Side-chain choices for a minibinder against a DinB family protein

The surface this binder covers, on a DinB family protein from Intrasporangiaceae, is made of two helical stretches and the loops around them. It mixes several aspartates with histidines, small side chains and the rings of a tryptophan and a tyrosine. The binder is a 67-residue miniprotein that meets it mainly through its first two helices. All structures and binding outcomes here are predictions, with no experimental measurements behind them.

Target sequence: MATVSDILLDALDRVRETVHGLLDDTPADRLAEPPAEGANTVAWLVWHLTRVLDTHVADAFDRDVVWTTGGWYERFDLPFPASAHGYGMSYEDVLAVRPSAQDLRGYFEATYELVADALRGVTERDLDRVVDDSWDPPVTLAVRLVSALNDATQHVGQASYAAGVLARG

Starting binder sequence: MTKKQRYKAAAHYAMAQLGKKYGLDHLEAYGVAISGLADYIEGKITDEELERRKKDPDLVYELAKKN

Modelled complex:
């Protein structure tokens, strides 16, 4: 019988498979190339989805974010602060996200390890635990996890679309 | 309360205001709050200034766009 942990891990693993495919198939020098003027890049989309998973899962399980404690912010060498997550980001800053394929994959994999470890411990009893009582209605662990995985799925889909456009050009 | 705990508590407080004022979902609101209040965890502002900023969603939103 599939557990709640099995279902959540399967969703995460599908995101992971798509990220790996994108990084395997997209030339490294095109990761930060926008598929059209004003469009988000593969590199930015993968970075953003990873930042969202990292931040929101770390918060829900009271863990340190991998972005800073794993030294990834320093490796990415970005022109904006470590606190940045991509929401509302200017197009200039989107284009400034230019990690190597190795660093982009490395940050995603380090975040995957955090998230997968957290998800392995999730039981049905945990799902109603409130992780943010300031919101109306309060955010439960179930809502946080579904929201974070859904966000990652949407953004990796956008990255796949961008990669397809680039491959035709 | 540790500095990290105080920062997270302030972000949770601010995100509720941001969600209401700007129509953000809880992921966006938390991300904006964390970014907009980051000066605190970076050691640039005091506990007192953090408490003041968390209550001002327009300032938090503006600072998040600059960070």
């Amino acid at each position: 019988m599939a557990t709640v942990s099995d279902i959540l891990l399967d969703a995460l693993d599908r995101v992971r498979e798509t990220v790996h495919g994108l990084l395997d198939d997209t030339p490294a020098d095109r990761l930060a190339e926008p598929p059209a003027e004003g469009a988000n890049t593969v590199a930015w989309l993968v970075w953003h989805l990873t930042r969202v998973l990292d931040t929101h899962v770390a918060d829900a399980f009271d863990r340190d974010v991998v972005w800073t404690t794993g030294g990834w912010y320093e490796r990415f060498d970005l022109p904006f602060p470590a606190s940045a997550h991509g929401y509302g980001m200017s197009y200039e800053d989107v284009l400034a996200v230019r990690p190597s394929a190795q660093d982009l994959r490395g940050y995603f994999e380090a975040t995957y390890e955090l998230v997968a470890d957290a998800l392995r411990g999730v039981t049905e009893r945990d799902l109603d635990r409130v992780v943010d009582d300031s919101w109306d209605p309060p955010v439960t662990l179930a809502v946080r996890l579904v929201s974070a995985l859904n966000d990652a799925t949407q953004h990796v889909g956008q990255a796949s679309y961008a990669a397809g456009v680039l491959a035709r050009g | 309360m540790t500095k990290k705990q105080r920062y997270k508590a302030a972000a949770h407080y601010a995100m509720a205001q941001l969600g209401k004022k700007y129509g953000l979902d809880h992921l966006e609101a938390y991300g904006v709050a964390i970014s907009g209040l980051a000066d605190y965890i970076e050691g640039k502002i005091t506990d007192e200034e953090l408490e003041r900023r968390k209550k001002d969603p327009d300032l938090v939103y503006e600072l998040a766009k600059k960070n």

Each trial is made on the working design, meaning the best one so far, and is judged against it.

The first trial is Lys8→Ala, and the predicted outcome is a large loss of affinity. Lys8, in the binder's first helix, forms salt bridges with the target's Asp59 and Asp62. Alanine has neither the charge nor the reach for them, which probably explains why the variant cannot be placed reliably on the target.

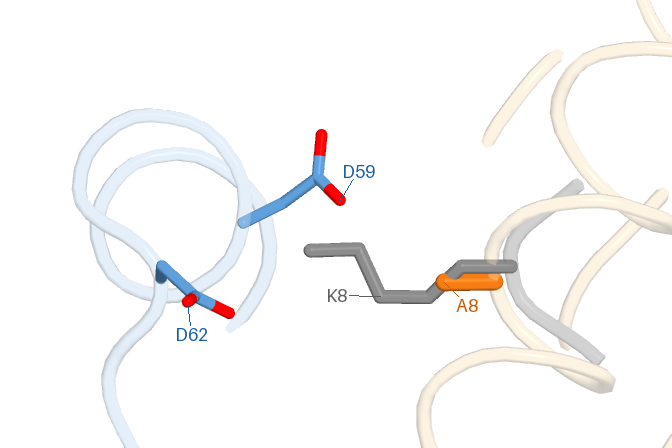
Lys8→Ala beside target Asp59 and Asp62, with the old side chain in gray, the new one in orange and target residues in blue. Only one of the repeated predictions is pictured each time, with dashes for its possible hydrogen bonds; the discussion ignores those that don't recur across predictions.

Introduced together, Leu24→Ile and Leu27→Lys produce a large loss in predicted binding. Binder Leu24, in a loop, only grazes target Trp135, whereas Leu27, in the second helix, rests against target His56, Ser147 and Asp151 and makes a backbone hydrogen bond to His56. No dependable bound structure emerges. Position 27 is the likelier cause, though this pair cannot separate the two.

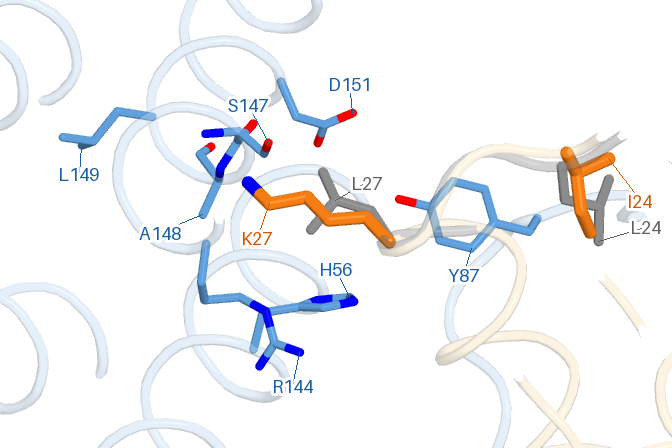
Leu27→Lys and Leu24→Ile overlaid on the earlier pose, near target His56, Ser147 and Asp151.

Consider Tyr30→Val with Ala38→Lys, which is expected to make binding far worse. Both sit in the binder's second helix. Tyr30 lies against target Thr55, His56 and Asp59 and hydrogen bonds to Asp59, while Ala38 hardly reaches target Ser83. The variant's placement is uncertain. Losing the ring and hydroxyl is a plausible reason, but the lysine may contribute.

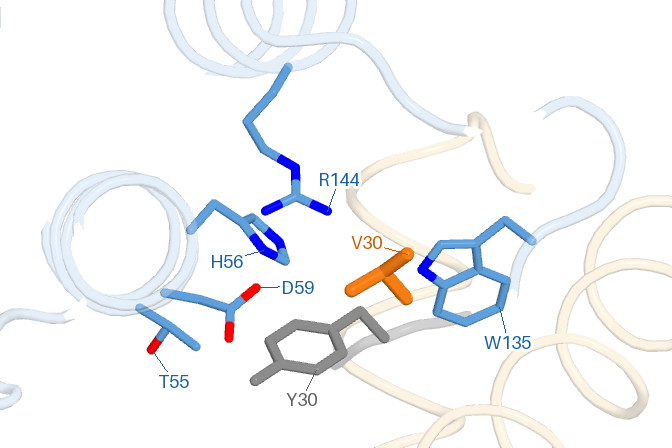
Tyr30→Val with target Thr55, His56 and Asp59.

For His26→Lys, the prediction is a large drop in affinity. Binder His26, early in the second helix, sits against Trp135 and Val139 of a target loop. A flexible, charged chain may be a poor substitute for a compact ring on those nonpolar surfaces, although there is no trustworthy model of the new contacts.

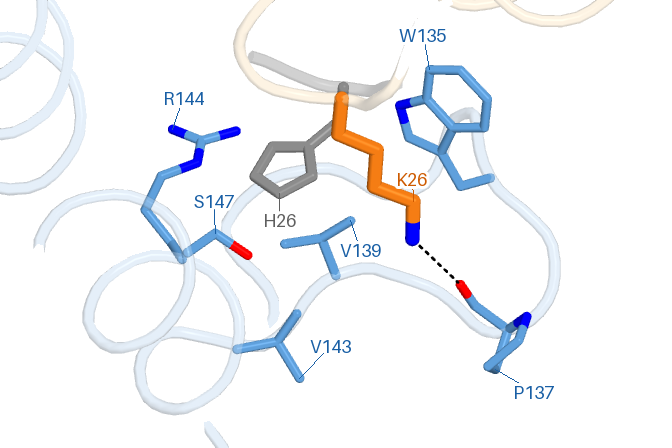
His26→Lys near target Trp135, Val139 and Arg144.

Put into the working design, Asn67→Met produces about no change in predicted binding. The binder's last residue touches target Pro81 with either side chain, so that contact apparently does not need the amide. Binder Ile34 also picks up a contact with target His85, without clear benefit, and the substitution is not kept.

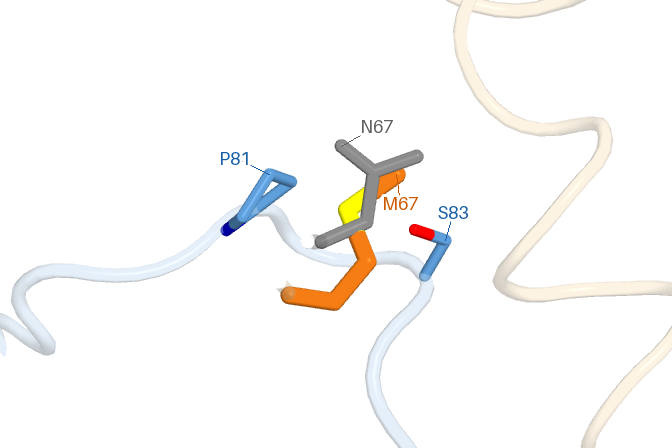
Asn67→Met beside target Pro81 and Ser83.

Now take Asn67→Asp, which worsens modelled binding. Aspartate is about the size of the asparagine that touches target Pro81, yet the bound arrangement becomes uncertain. Since neutral methionine is tolerated, the added negative charge may be unwelcome on this acidic target.

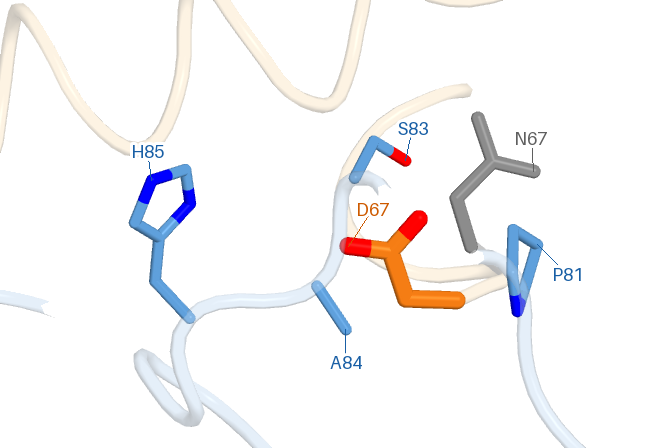
Asn67→Asp with target Pro81, Ser83, Ala84 and His85.

With Leu27→Ala, the computed result is a large loss of affinity. Alanine could in principle keep the backbone hydrogen bond to target His56, but it cannot fill the space between His56, Ser147 and Asp151. No convincing complex is found, which suggests the leucine side chain itself matters.

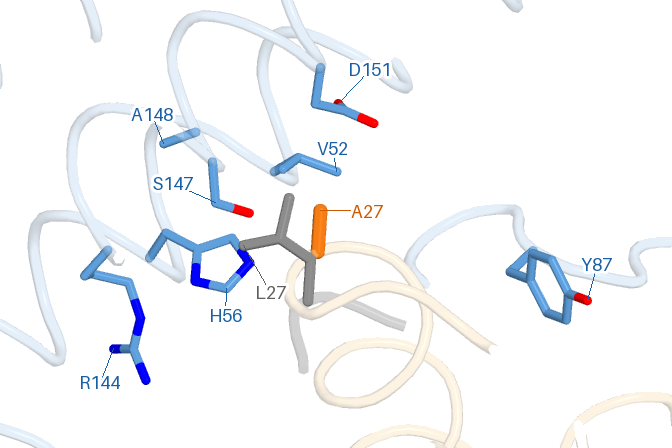
Leu27→Ala among target His56, Ser147, Ala148 and Asp151.

Combining Leu27→Lys and Tyr30→Leu produces a steep fall in predicted binding. This replaces two binder residues that lean on target His56 and removes the hydroxyl available to target Asp59. The variant has no reliable placement, and the damage cannot be divided between the substitutions.

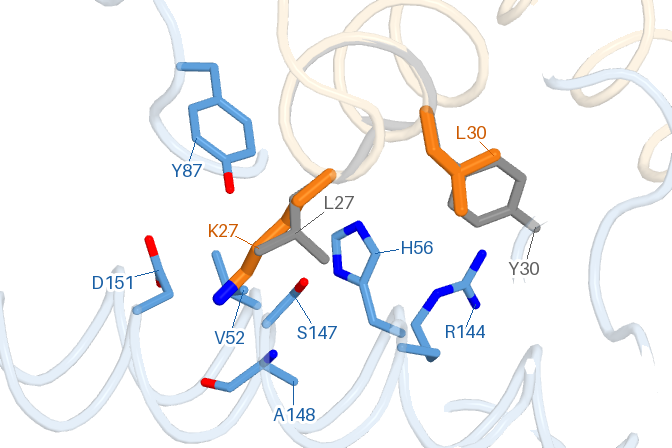
Leu27→Lys and Tyr30→Leu overlaid on the earlier pose, with target Val52, His56, Ser147 and Asp151.

Consider Leu27→Phe, which is predicted to weaken binding. Its contacts cannot be modelled with confidence, but the penalty is smaller than for alanine. Hydrophobic bulk may count for something beside target His56 and Ser147, with a flat ring fitting less well than branched leucine.

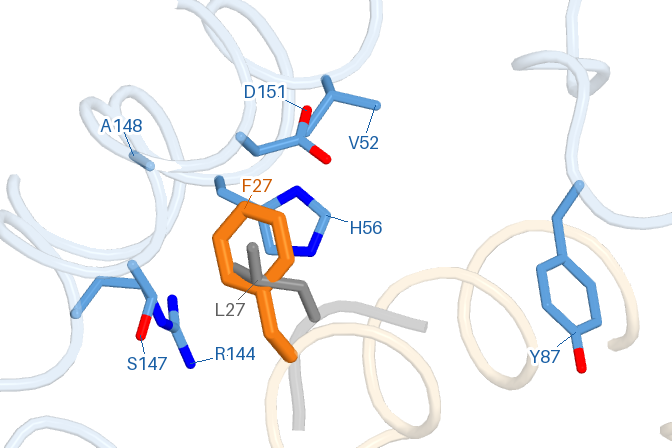
Leu27→Phe among target Val52, His56, Ser147 and Asp151.

For Glu28→Tyr with Asn67→Met, the predicted outcome is much lower affinity. Binder Glu28, in the second helix, lies against target Tyr87, and Asn67 against target Pro81, while the variant gives no dependable complex. Because Asn67→Met alone is about neutral, suspicion falls on the tyrosine, perhaps too bulky beside Tyr87.

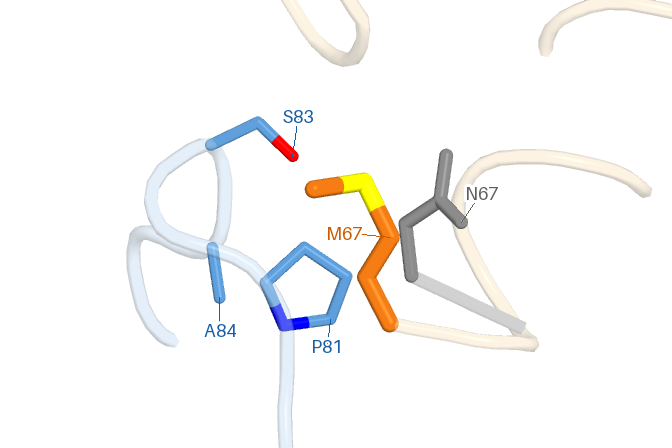
Asn67→Met in the double variant, overlaid on the earlier pose near target Pro81, Ser83 and Ala84.

Introducing Met15→Tyr produces a loss in computed binding. Met15, in the binder's first helix, nestles against target Asp132 and Trp135. A rigid ring may follow that loop less easily than methionine does, though the variant's structure is too uncertain to confirm this.

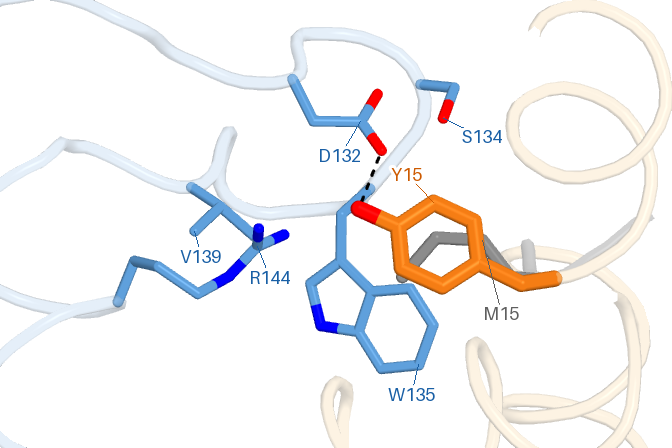
Met15→Tyr beside target Asp132, Ser134 and Trp135.

Next is His26→Phe, which is expected to worsen binding greatly. Phenylalanine keeps a ring to offer target Trp135 and Val139, yet the binder no longer has a well-defined position. The histidine's contacts alone do not explain this.

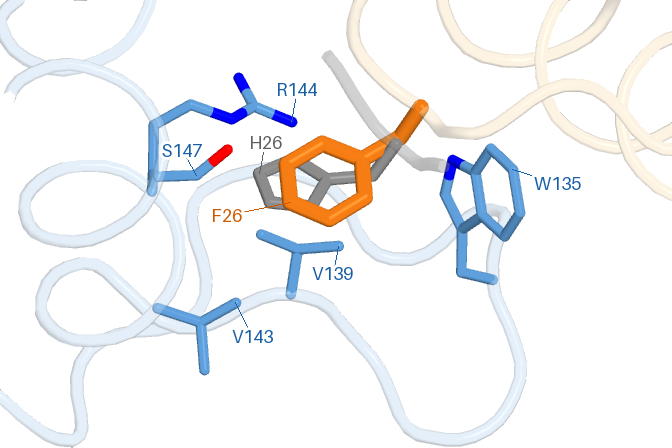
His26→Phe near target Trp135, Val139, Arg144 and Ser147.

For Gly31→Met, the prediction is a large gain of affinity. Glycine, in the binder's second helix, offers only a backbone hydrogen bond to target His85. Methionine keeps it and packs among target Arg51, Val52, Thr55, His56, His85 and Tyr87, apparently filling a vacant pocket between helix and loop. Elsewhere, binder His26 gains a hydrogen bond to target Ser147, and binder Leu27 and Ser35 reach target Ala148 and Ser83 respectively, while binder His12 loses touch with target Asp132. This becomes the working design.

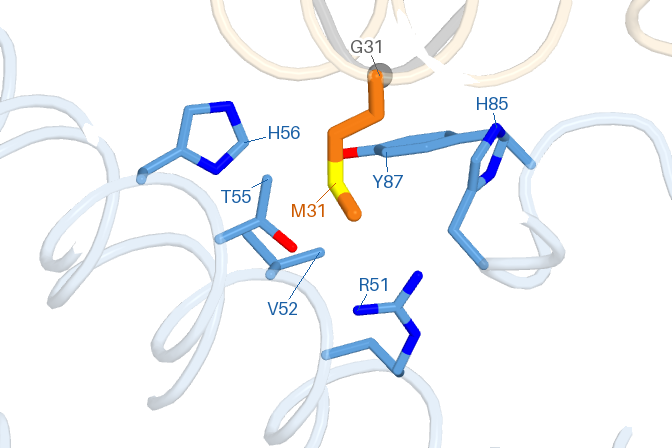
Gly31→Met among target Arg51, Val52, Thr55, His56, His85 and Tyr87.

Added to that design, Val32→Asn and Ile34→Arg produce a gain in predicted binding. Both are in the second helix. Position 32 stays marginal, brushing target His85 and now Tyr87. Ile34 has no steady target contact, whereas arginine reaches target Thr55, and binder His12 regains target Asp132. Arginine's length and positive charge may suit this acidic surface, but neither substitution is tested alone. Both are carried forward.

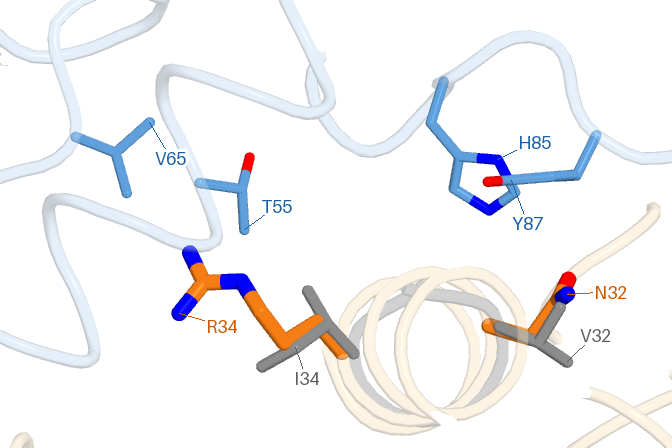
Val32→Asn and Ile34→Arg with target Thr55, Val65, His85 and Tyr87.

Consider His26→Phe on this background, where it leaves predicted binding about the same. Histidine now touches target Trp135, Val139 and Arg144 and hydrogen bonds to Arg144 and Ser147. Phenylalanine gives up those bonds but extends the packing to Val143 and Ser147, seemingly an even trade, and histidine stays. The same substitution is very costly in the starting design, so an interface better anchored elsewhere may be more forgiving.

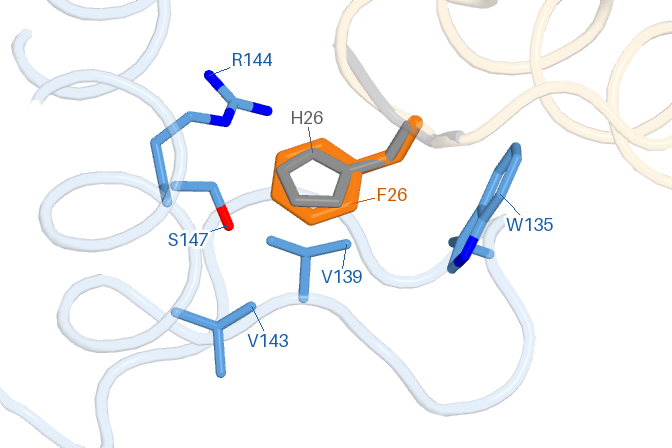
His26→Phe with target Trp135, Val139, Val143, Arg144 and Ser147.

For Lys8→Arg with Leu27→Glu, the predicted outcome is a large loss of affinity. Arginine keeps the salt bridge to target Asp59 and adds one to Asp62, though the hydrogen bond to the Asp59 backbone goes. Glutamate hydrogen bonds to target Ser147, but loses the backbone bond to His56 and puts its charge close to Asp151. Binder Met15, Tyr30 and Met31 also lose contact with target Asp132, Thr55 and Arg51 respectively. Repulsion at position 27 is the likeliest cause, although it is not isolated, and neither substitution is kept.

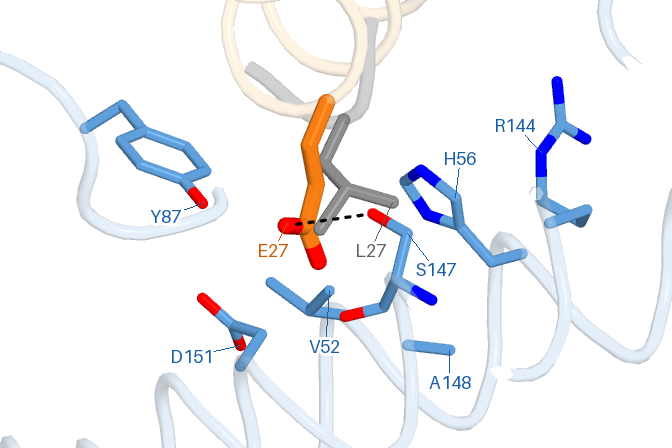
Leu27→Glu among target Val52, His56, Ser147 and Asp151.

The best design overall carries Gly31→Met, Val32→Asn and Ile34→Arg. It is predicted to bind far better than the start, with a confidently modelled interface.

Final binder sequence: MTKKQRYKAAAHYAMAQLGKKYGLDHLEAYMNARSGLADYIEGKITDEELERRKKDPDLVYELAKKN

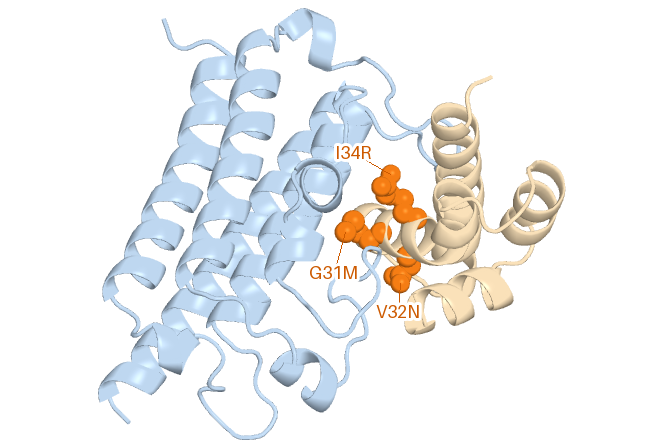
The final complex, with the target in pale blue, the binder in pale orange and binder Met31, Asn32 and Arg34 as orange spheres.

The predictions favor a binder whose second helix fills the area around target His56, with a long, flexible hydrophobic side chain such as methionine at 31, leucine at 27, and tyrosine at 30 to hydrogen bond to target Asp59. They favor positive charge facing the acidic edge, with Lys8 at target Asp59 and the untested Lys4 at target Asp64, and they prefer Asn32 and Arg34 as a pair. Against the target's Trp135 loop they favor Met15 and a ring at 26, where histidine suits both backgrounds and phenylalanine only the improved one. They argue against trimming Lys8 or Leu27, against tyrosine at 15 and probably 28, against lysine at 26 or aspartate at 67, and against an aromatic or, probably, any charged residue at 27, next to target Asp151.